The target is a nicotinamidase from Bacillota, an enzyme that converts nicotinamide to nicotinic acid. The site consists mostly of loops bearing aromatic, aliphatic and polar residues, together with charged residues on helices.

Target sequence: MKTLVIVDGQNDFISGSLACHEALEAMKRLVNFIESHPEIQVVYTADWHKPTNQSFQVNGGIWPVHCVEGTEGACLYQRFYDLSREASRPNKANLFKKGKNDDVEEYSGCKGVNELGTTLEESLQGEVYVAGLASEYCVRETLLGLAKKGLDVKLYLPGVGYVNKEDHMKNLEDLKGQGFTLLEE

Starting minibinder, 88 residues: VDFDFAALSAERKRAILRELLRELEQGAELFSFSYIWALRQALAEATTSEELSEALRRIYGYARRQRRRSRRSRAFYELFLRVVREIA

This is the structural model for those sequences.
């Protein structure tokens, strides 16, 4: 079984308060990848914060306000809802939300929970491609966490965006050094 | 541990921020990208001694609150303590 995990492909990371470099092009490439691979299963993670989240600068943390539940910034990239295969569109079973606990900094999507009460890591088997936003944060932590669960994980490099280019390059170098496959196409 | 960052000169506050950033950027095994980002932001945006104090208080306070929840935050918190004691 092959599954594509799209990490935090959300408006605040594309064009909003924490806009990532290459984010929009990465999202477009993910849409194209899904449409050209009818056999691949698609799942999504999403940051889903209360406005009281303690990681926000206004609450004494280090990040700008982002991905607050019920806001446009927390919505996934719109074209995922227009994918030709209905099962690939975001839905109750394939969307895993994280970051709901105000006191816990949850970068990894591995423990994200869907509306059915299933975690991302419980839902996956076999070969997993990881992509999304941001390379050096939630993508990295999700990839590493899924690998620790014994999944066959690869980074789908065309589908990633990043906050800082130098840190992104260090992340890629580190993942290669750990033996992970970085798919360039 | 509480620190009175306002009692330090602006020069010493910047020195603390720069030293923390230097230590994290050179640490290959410890990827603390969130703290690196926060330190870069503070150095780029804080222009007054009071703004430097606020940035130091916020970054320290966050690392302190997170120290029991993540190995990276605990490591950064301990680094922060060492650097402040060394420079202040």
């Amino acid at each position: 079984m092959k599954t594509l995990v799209i990490v935090d492909g959300q408006n605040d990371f594309i064009s909003g308060s924490l806009a990532c470099h290459e984010a929009l092009e990465a999202m477009k490439r993910l849409v194209n990848f899904i449409e050209s691979h009818p056999e691949i299963q698609v799942v999504y993670t999403a940051d889903w914060h209360k406005p009281t989240n303690q990681s926000f600068q206004v609450n004494g943390g280090i990040w700008p306000v982002h991905c607050v539940e019920g806001t446009e910034g927390a919505c996934l990239y719109q074209r995922f809802y227009d994918l030709s295969r209905e099962a690939s569109r975001p839905n109750k079973a394939n969307l895993f939300k994280k970051g709901k606990n105000d006191d816990v900094e949850e970068y990894s999507g591995c423990k994200g929970v869907n509306e059915l009460g299933t975690t991302l890591e419980e839902s996956l088997q076999g070969e997993v491609y990881v992509a999304g936003l941001a390379s050096e944060y939630c993508v990295r932590e999700t990839l590493l966490g899924l690998a620790k669960k014994g999944l066959d994980v690869k980074l789908y490099l065309p589908g990633v965006g990043y906050v800082n280019k130098e840190d992104h390059m260090k992340n890629l170098e580190d993942l290669k050094g750990q033996g992970f496959t970085l798919l360039e196409e | 541990v509480d620190f009175d960052f306002a009692a330090l000169s602006a020069e010493r506050k910047r020195a603390i921020l720069r030293e923390l950033l230097r230590e994290l950027e050179q640490g290959a095994e410890l990827f603390s990208f969130s703290y690196i980002w926060a330190l870069r932001q503070a150095l780029a945006e804080a222009t007054t001694s009071e703004e430097l104090s606020e940035a130091l208080r916020r970054i320290y306070g966050y690392a302190r609150r997170q120290r029991r929840r993540s190995r990276r935050s605990r490591a950064f918190y301990e680094l922060f303590l060492r650097v402040v004691r060394e420079i202040a």

Initially, binder helix 2 lies against target Ile62, Trp63, Pro64 and Tyr137, while helix 3 meets the target loops around Gly61 and Asp103. All structures and outcomes here are computed, not measured, and may not reflect real binding. Each mutant is made from and compared with the reference, the best design up to that point.

## Mutant 1: R58T, Q66E

The binder bearing R58T and Q66E is predicted to fall far short of the reference. Binder Arg58 rests against target Gln57, Gly60 and Gly61, whereas threonine only grazes Gly61. Binder Glu66 loses glutamine's hydrogen bond to the target's Asp103 backbone and sits near its Glu105. Lost packing and charge repulsion may both contribute.

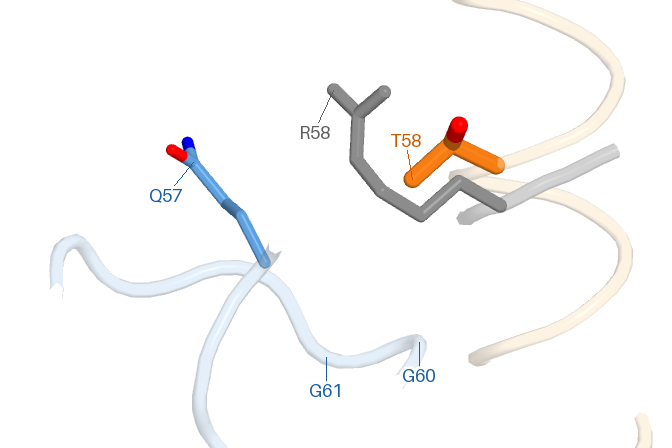
R58T beside target Gln57, Gly60 and Gly61, with the old side chain gray, the new one orange and target residues blue. Only one of the repeated predictions is pictured each time, with dashes for its possible hydrogen bonds; a bond that most other predictions lack is treated as absent in the text.

## Mutant 2: F31N

Were the binder to take on F31N, binding would be expected to stay about the same. The binder's loop gives up packing against target Lys170 and Asp174, and asparagine merely brushes target Arg140, suggesting that the ring contributes little. The replacement is not kept.

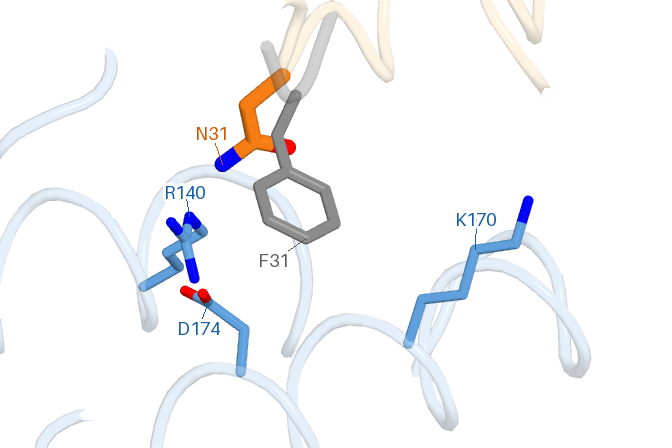
F31N with target Arg140, Lys170 and Asp174.

## Mutant 3: R58Y, Y62W

Together, R58Y and Y62W greatly destabilize the modelled complex. In the reference, binder Tyr62 nestles against target Ser55, Gly61, Ile62 and Glu105 and hydrogen-bonds to Glu105, with binder Arg58 alongside. The mutant cannot be placed reliably, so its contacts offer no explanation.

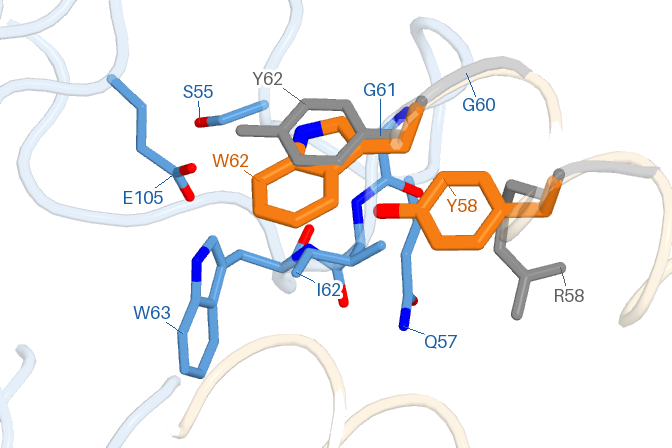
Y62W and R58Y laid onto the reference pose, near target Gln57, Gly61, Ile62 and Glu105.

## Mutant 4: F31I, Y62D

Carrying F31I and Y62D, the design is predicted to be a much weaker binder than the reference. Binder Ile31 scarcely reaches target Asp174, and of the tyrosine's contacts, binder Asp62 retains only target Ile62. Since losing the ring at 31 is tolerated in mutant 2, Y62D is the likelier cause, though it is not tested alone.

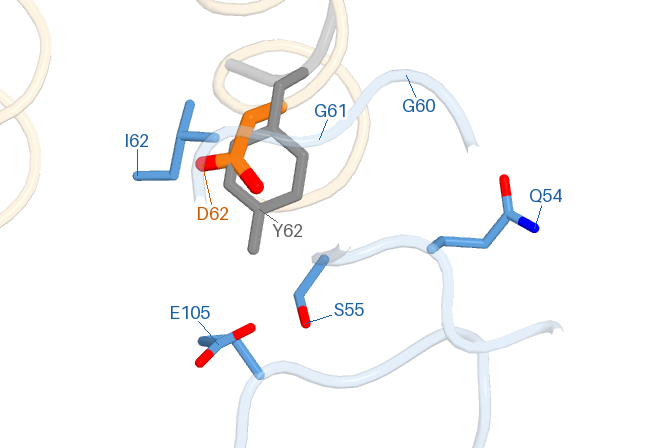
Y62D with target Ser55, Gly61, Ile62 and Glu105.

## Mutant 5: W37M

With W37M, the binder is expected to attach less firmly. Binder Trp37 covers target Trp63 and Pro64, while methionine reaches only Trp63, and binder Ser34 loses its own contact there. A broad, flat ring probably suits this patch better than a flexible chain.

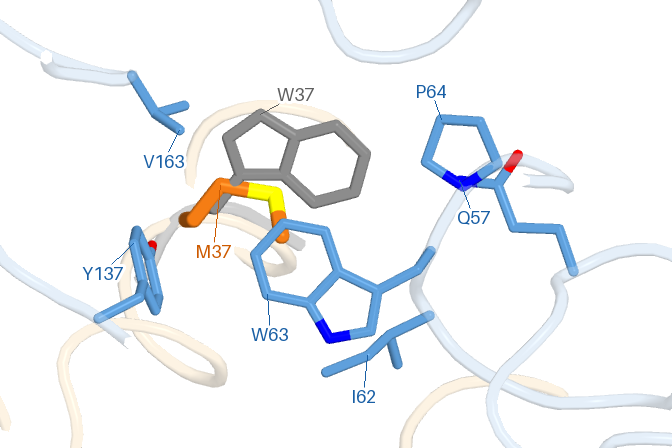
W37M with target Ile62, Trp63 and Pro64.

## Mutant 6: E25R

The binder bearing E25R underperforms the reference by a wide margin in the prediction. Glu25, on binder helix 1, hardly meets target Lys170, whereas arginine forms salt bridges with target Glu166 and Asp167 and a backbone hydrogen bond to Lys170. However, binder Arg58 loses target Gly60, and binder Gln66 loses target Asp103. The new pairing may pull helix 3 out of position.

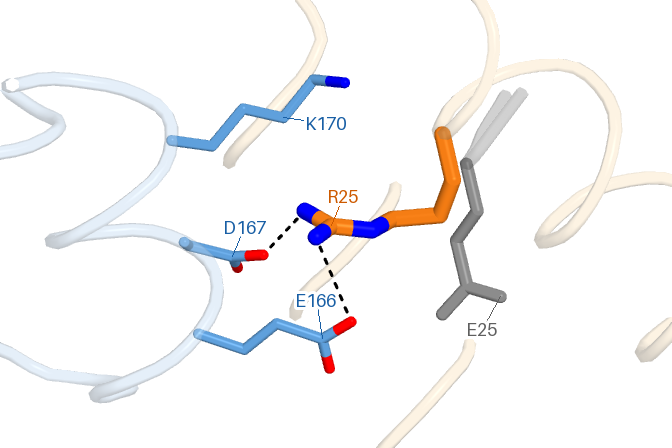
E25R with target Glu166, Asp167 and Lys170.

## Mutant 7: F33K

Were the binder to adopt F33K, predicted binding would hardly change. Binder Phe33 lies against target Glu136, Tyr137 and Asp167. Lysine preserves the packing and backbone hydrogen bond with Tyr137 and bonds to the Glu136 backbone, but approaches the target's positive Arg140. Gains and losses seem to cancel, and the reference stays.

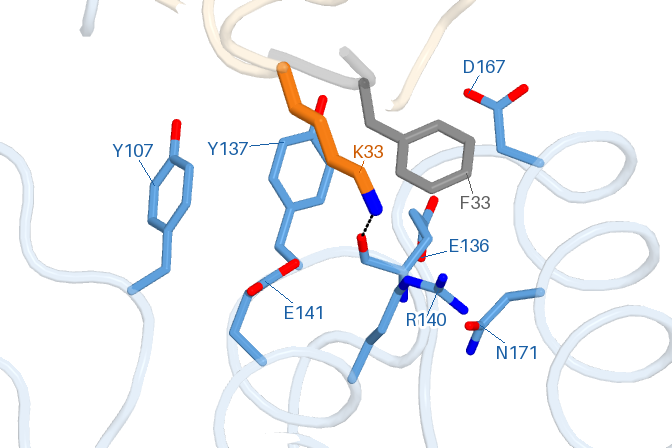
F33K with target Glu136, Tyr137, Arg140 and Asp167.

## Mutant 8: A38L, R69E

The computed outcome of A38L with R69E is a far less stable complex. In the reference, binder Ala38 sits against target Ile62, and binder Arg69 bonds to the backbone of target Asp103. Crowding by leucine or repulsion between acids is plausible, but the mutant yields no trustworthy pose to support either.

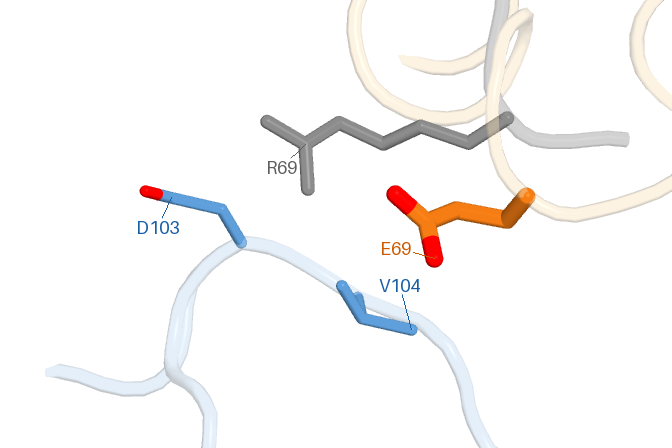
R69E with target Asp103 and Val104.

## Mutant 9: F33Y

Carrying F33Y, the design is modelled as a weaker binder than the reference. Tyrosine keeps phenylalanine's contacts with target Glu136, Tyr137 and Asp167. Binder Arg40 loses target Asn164 and binder Arg58 loses target Gly60, but both losses also accompany the neutral F33K, so the contacts leave the decline unexplained.

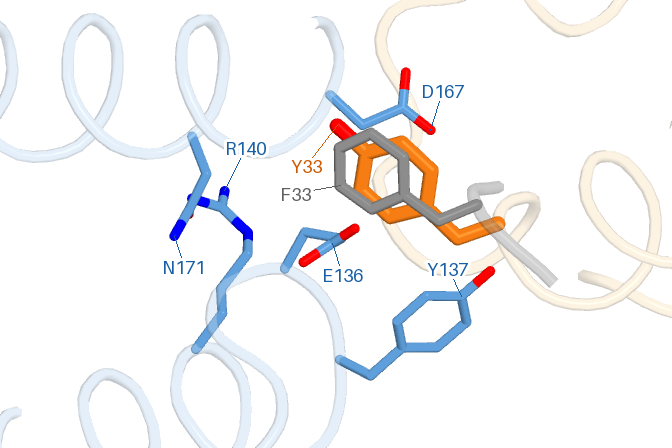
F33Y with target Glu136, Tyr137 and Asp167.

## Mutant 10: S34G, I36R

With S34G and I36R, the binder is expected to attach more firmly. Binder Ile36 only skims target Asp167, while arginine forms a salt bridge with it. Glycine gives up serine's packing on target Trp63, and binder Phe33 loses its packing too, but binder Ser32 gains a backbone-to-backbone hydrogen bond with target Glu136. Charge pairing and a closer backbone approach may both help. This mutant becomes the reference.

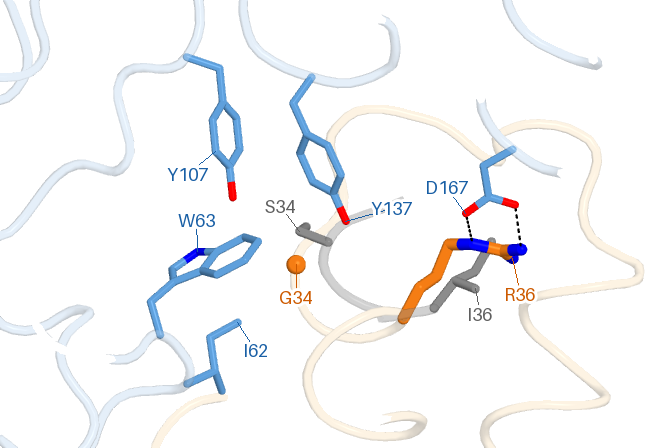
S34G and I36R with target Trp63, Tyr107, Tyr137 and Asp167.

## Mutant 11: F33P

The binder bearing F33P is predicted to outperform the reference. Binder Phe33 now only grazes target Tyr137, whereas proline fits against both Tyr107 and Tyr137. The binder's Gly34 backbone bonds to Tyr107 and its Glu29 pairs with target Arg140, although its Phe31 loses packing. Proline often suits the start of a helix and may seat helix 2 against these rings. F33P joins the reference.

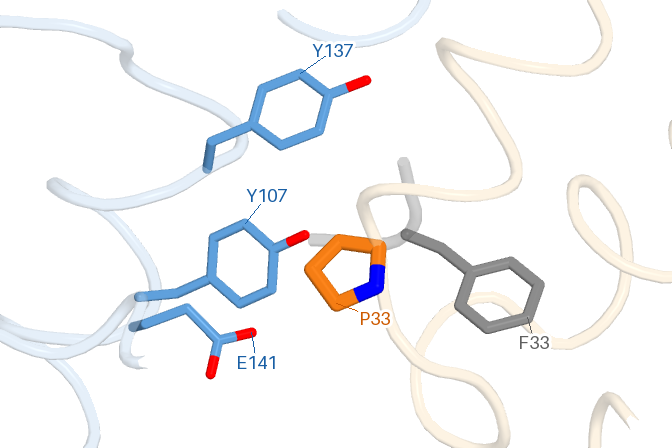
F33P with target Tyr107, Tyr137 and Glu141.

## Mutant 12: R72H

Were the binder to take on R72H, the expected result would be a loss of binding strength. Arg72, on binder helix 4, forms a salt bridge with target Glu141, while the shorter, mostly neutral histidine finds no lasting partner. Binder Arg69 also loses its bonds to target Asp103, so the bridge may steady neighbouring contacts.

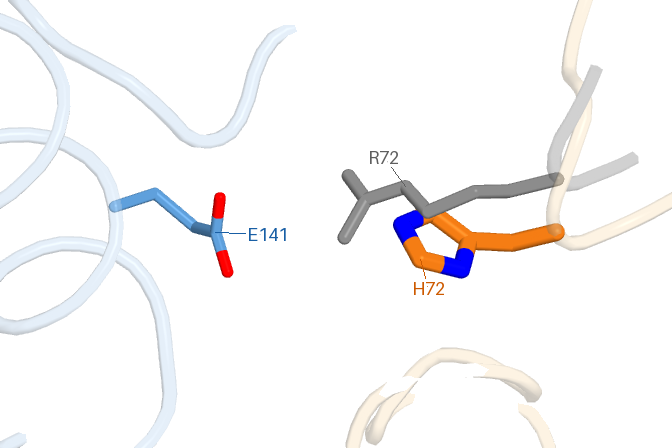
R72H with target Glu141.

## Mutant 13: E25Q, G27N

E25Q and G27N leave the modelled complex about as stable as before. Binder Gln25 removes a negative charge near target Asp167 but makes only glancing contact, and binder position 27 has no steady partner in either form. That repulsion seems to cost little, and neither replacement is kept.

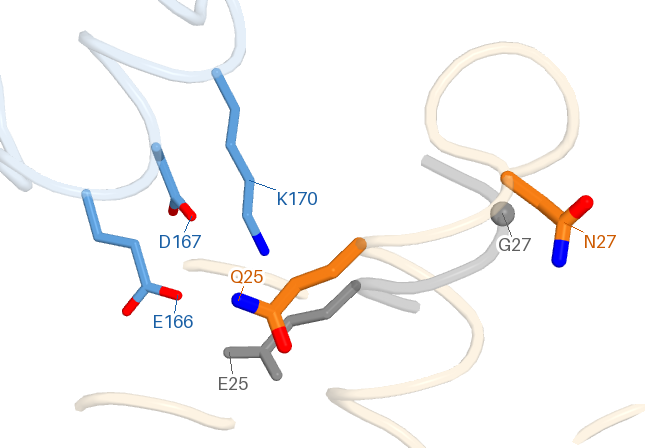
E25Q and G27N with target Glu166, Asp167 and Lys170.

## Mutant 14: P33Y, W37R

Carrying P33Y and W37R, the design is predicted to bind far more weakly than the reference. Binder Tyr33 holds target Tyr107 but loses Tyr137, while binder Arg37 keeps target Trp63 and Pro64 and trades Leu18 for Val163. The bonds from binder Glu29 and Gly34 also disappear. Earlier single replacements at both positions suggest that either could contribute.

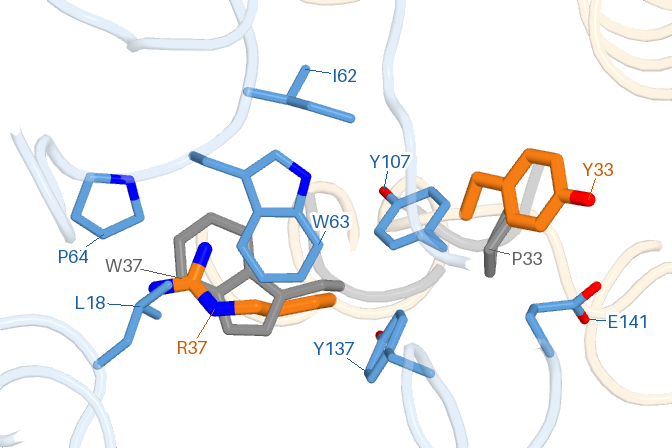
W37R and P33Y with target Leu18, Trp63, Pro64, Tyr107 and Tyr137.

## Mutant 15: E25S, R40L

With E25S and R40L, the binder is expected to hold the target less firmly. Binder Ser25 makes no persistent contact, and binder Leu40 leans on target Asn164 in place of arginine's salt bridge with target Asp167. Losing that bridge is a plausible cause, though the replacements are not separated.

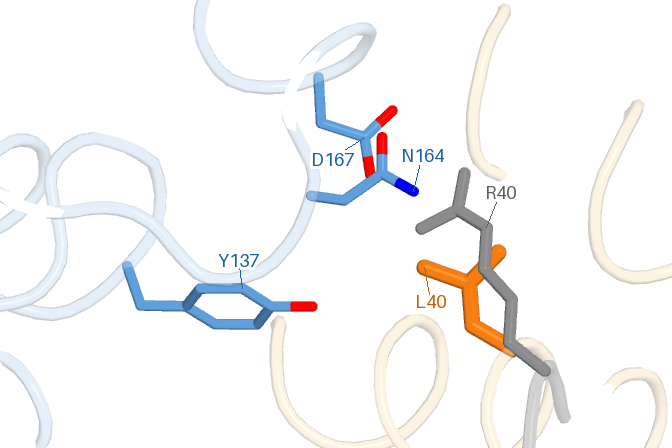
R40L with target Tyr137, Asn164 and Asp167.

## Mutant 16: Q26A

The binder bearing Q26A is predicted to perform much like the reference, which is retained. Neither glutamine nor alanine steadily engages the target from this helix 1 position, which probably explains the tolerance.

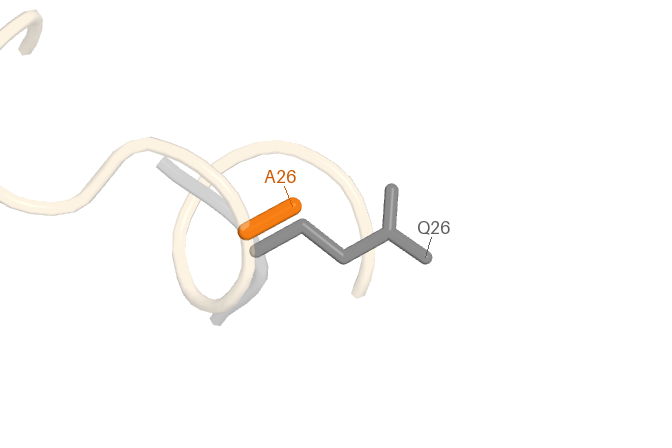
Q26A, with no target residue close enough to draw.

## Mutant 17: R36N, R65F

Were the binder to adopt R36N and R65F, modelled binding would weaken. Binder Asn36 hydrogen-bonds to target Tyr137 and Asp167 but cannot form the salt bridge. Binder Phe65 rests on target Gln54 and Asp103 instead of bonding to the Gly60 backbone, and binder Glu29 and Gly34 lose their bonds. Removing either arginine could matter on this acidic surface.

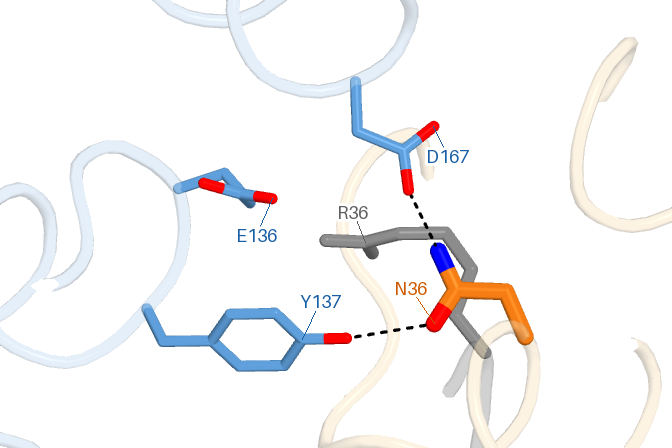
R36N with target Glu136, Tyr137 and Asp167.

## The resulting design

The best design is mutant 11, which carries F33P, S34G and I36R. It is predicted to bind far better than the starting design, with a confidently modelled interface.

Final sequence: VDFDFAALSAERKRAILRELLRELEQGAELFSPGYRWALRQALAEATTSEELSEALRRIYGYARRQRRRSRRSRAFYELFLRVVREIA

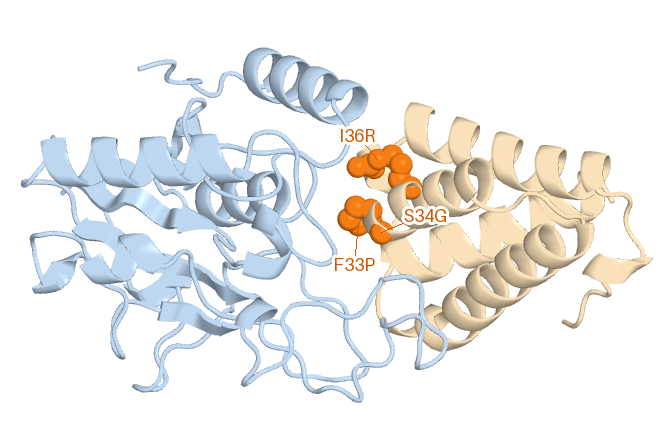
The whole final complex, with the target pale blue, the binder pale orange and side chains that differ from the start as orange spheres.

On binder helix 2, the predictions favor proline at 33 against target Tyr107 and Tyr137, tested only alongside glycine at 34 and arginine at 36, and tryptophan at 37 over target Leu18, Trp63 and Pro64. They also favor binder arginines facing target acids: 36 and 40 at Asp167, 69 at Asp103, and 72 at Glu141, though only the last is tested alone. Paired replacements suggest keeping the binder's small Ala38, aromatic Tyr62 and long Arg58 and Arg65 against the target loop around Gly61.

Binder positions 26, 27 and 31 tolerate the replacements tried. The predictions argue against tyrosine at 33, removing the ring at 37, and adding acids to the contact face of helix 3. Positive charge is not favored everywhere: arginine at 25 gains salt bridges yet is predicted to weaken binding greatly.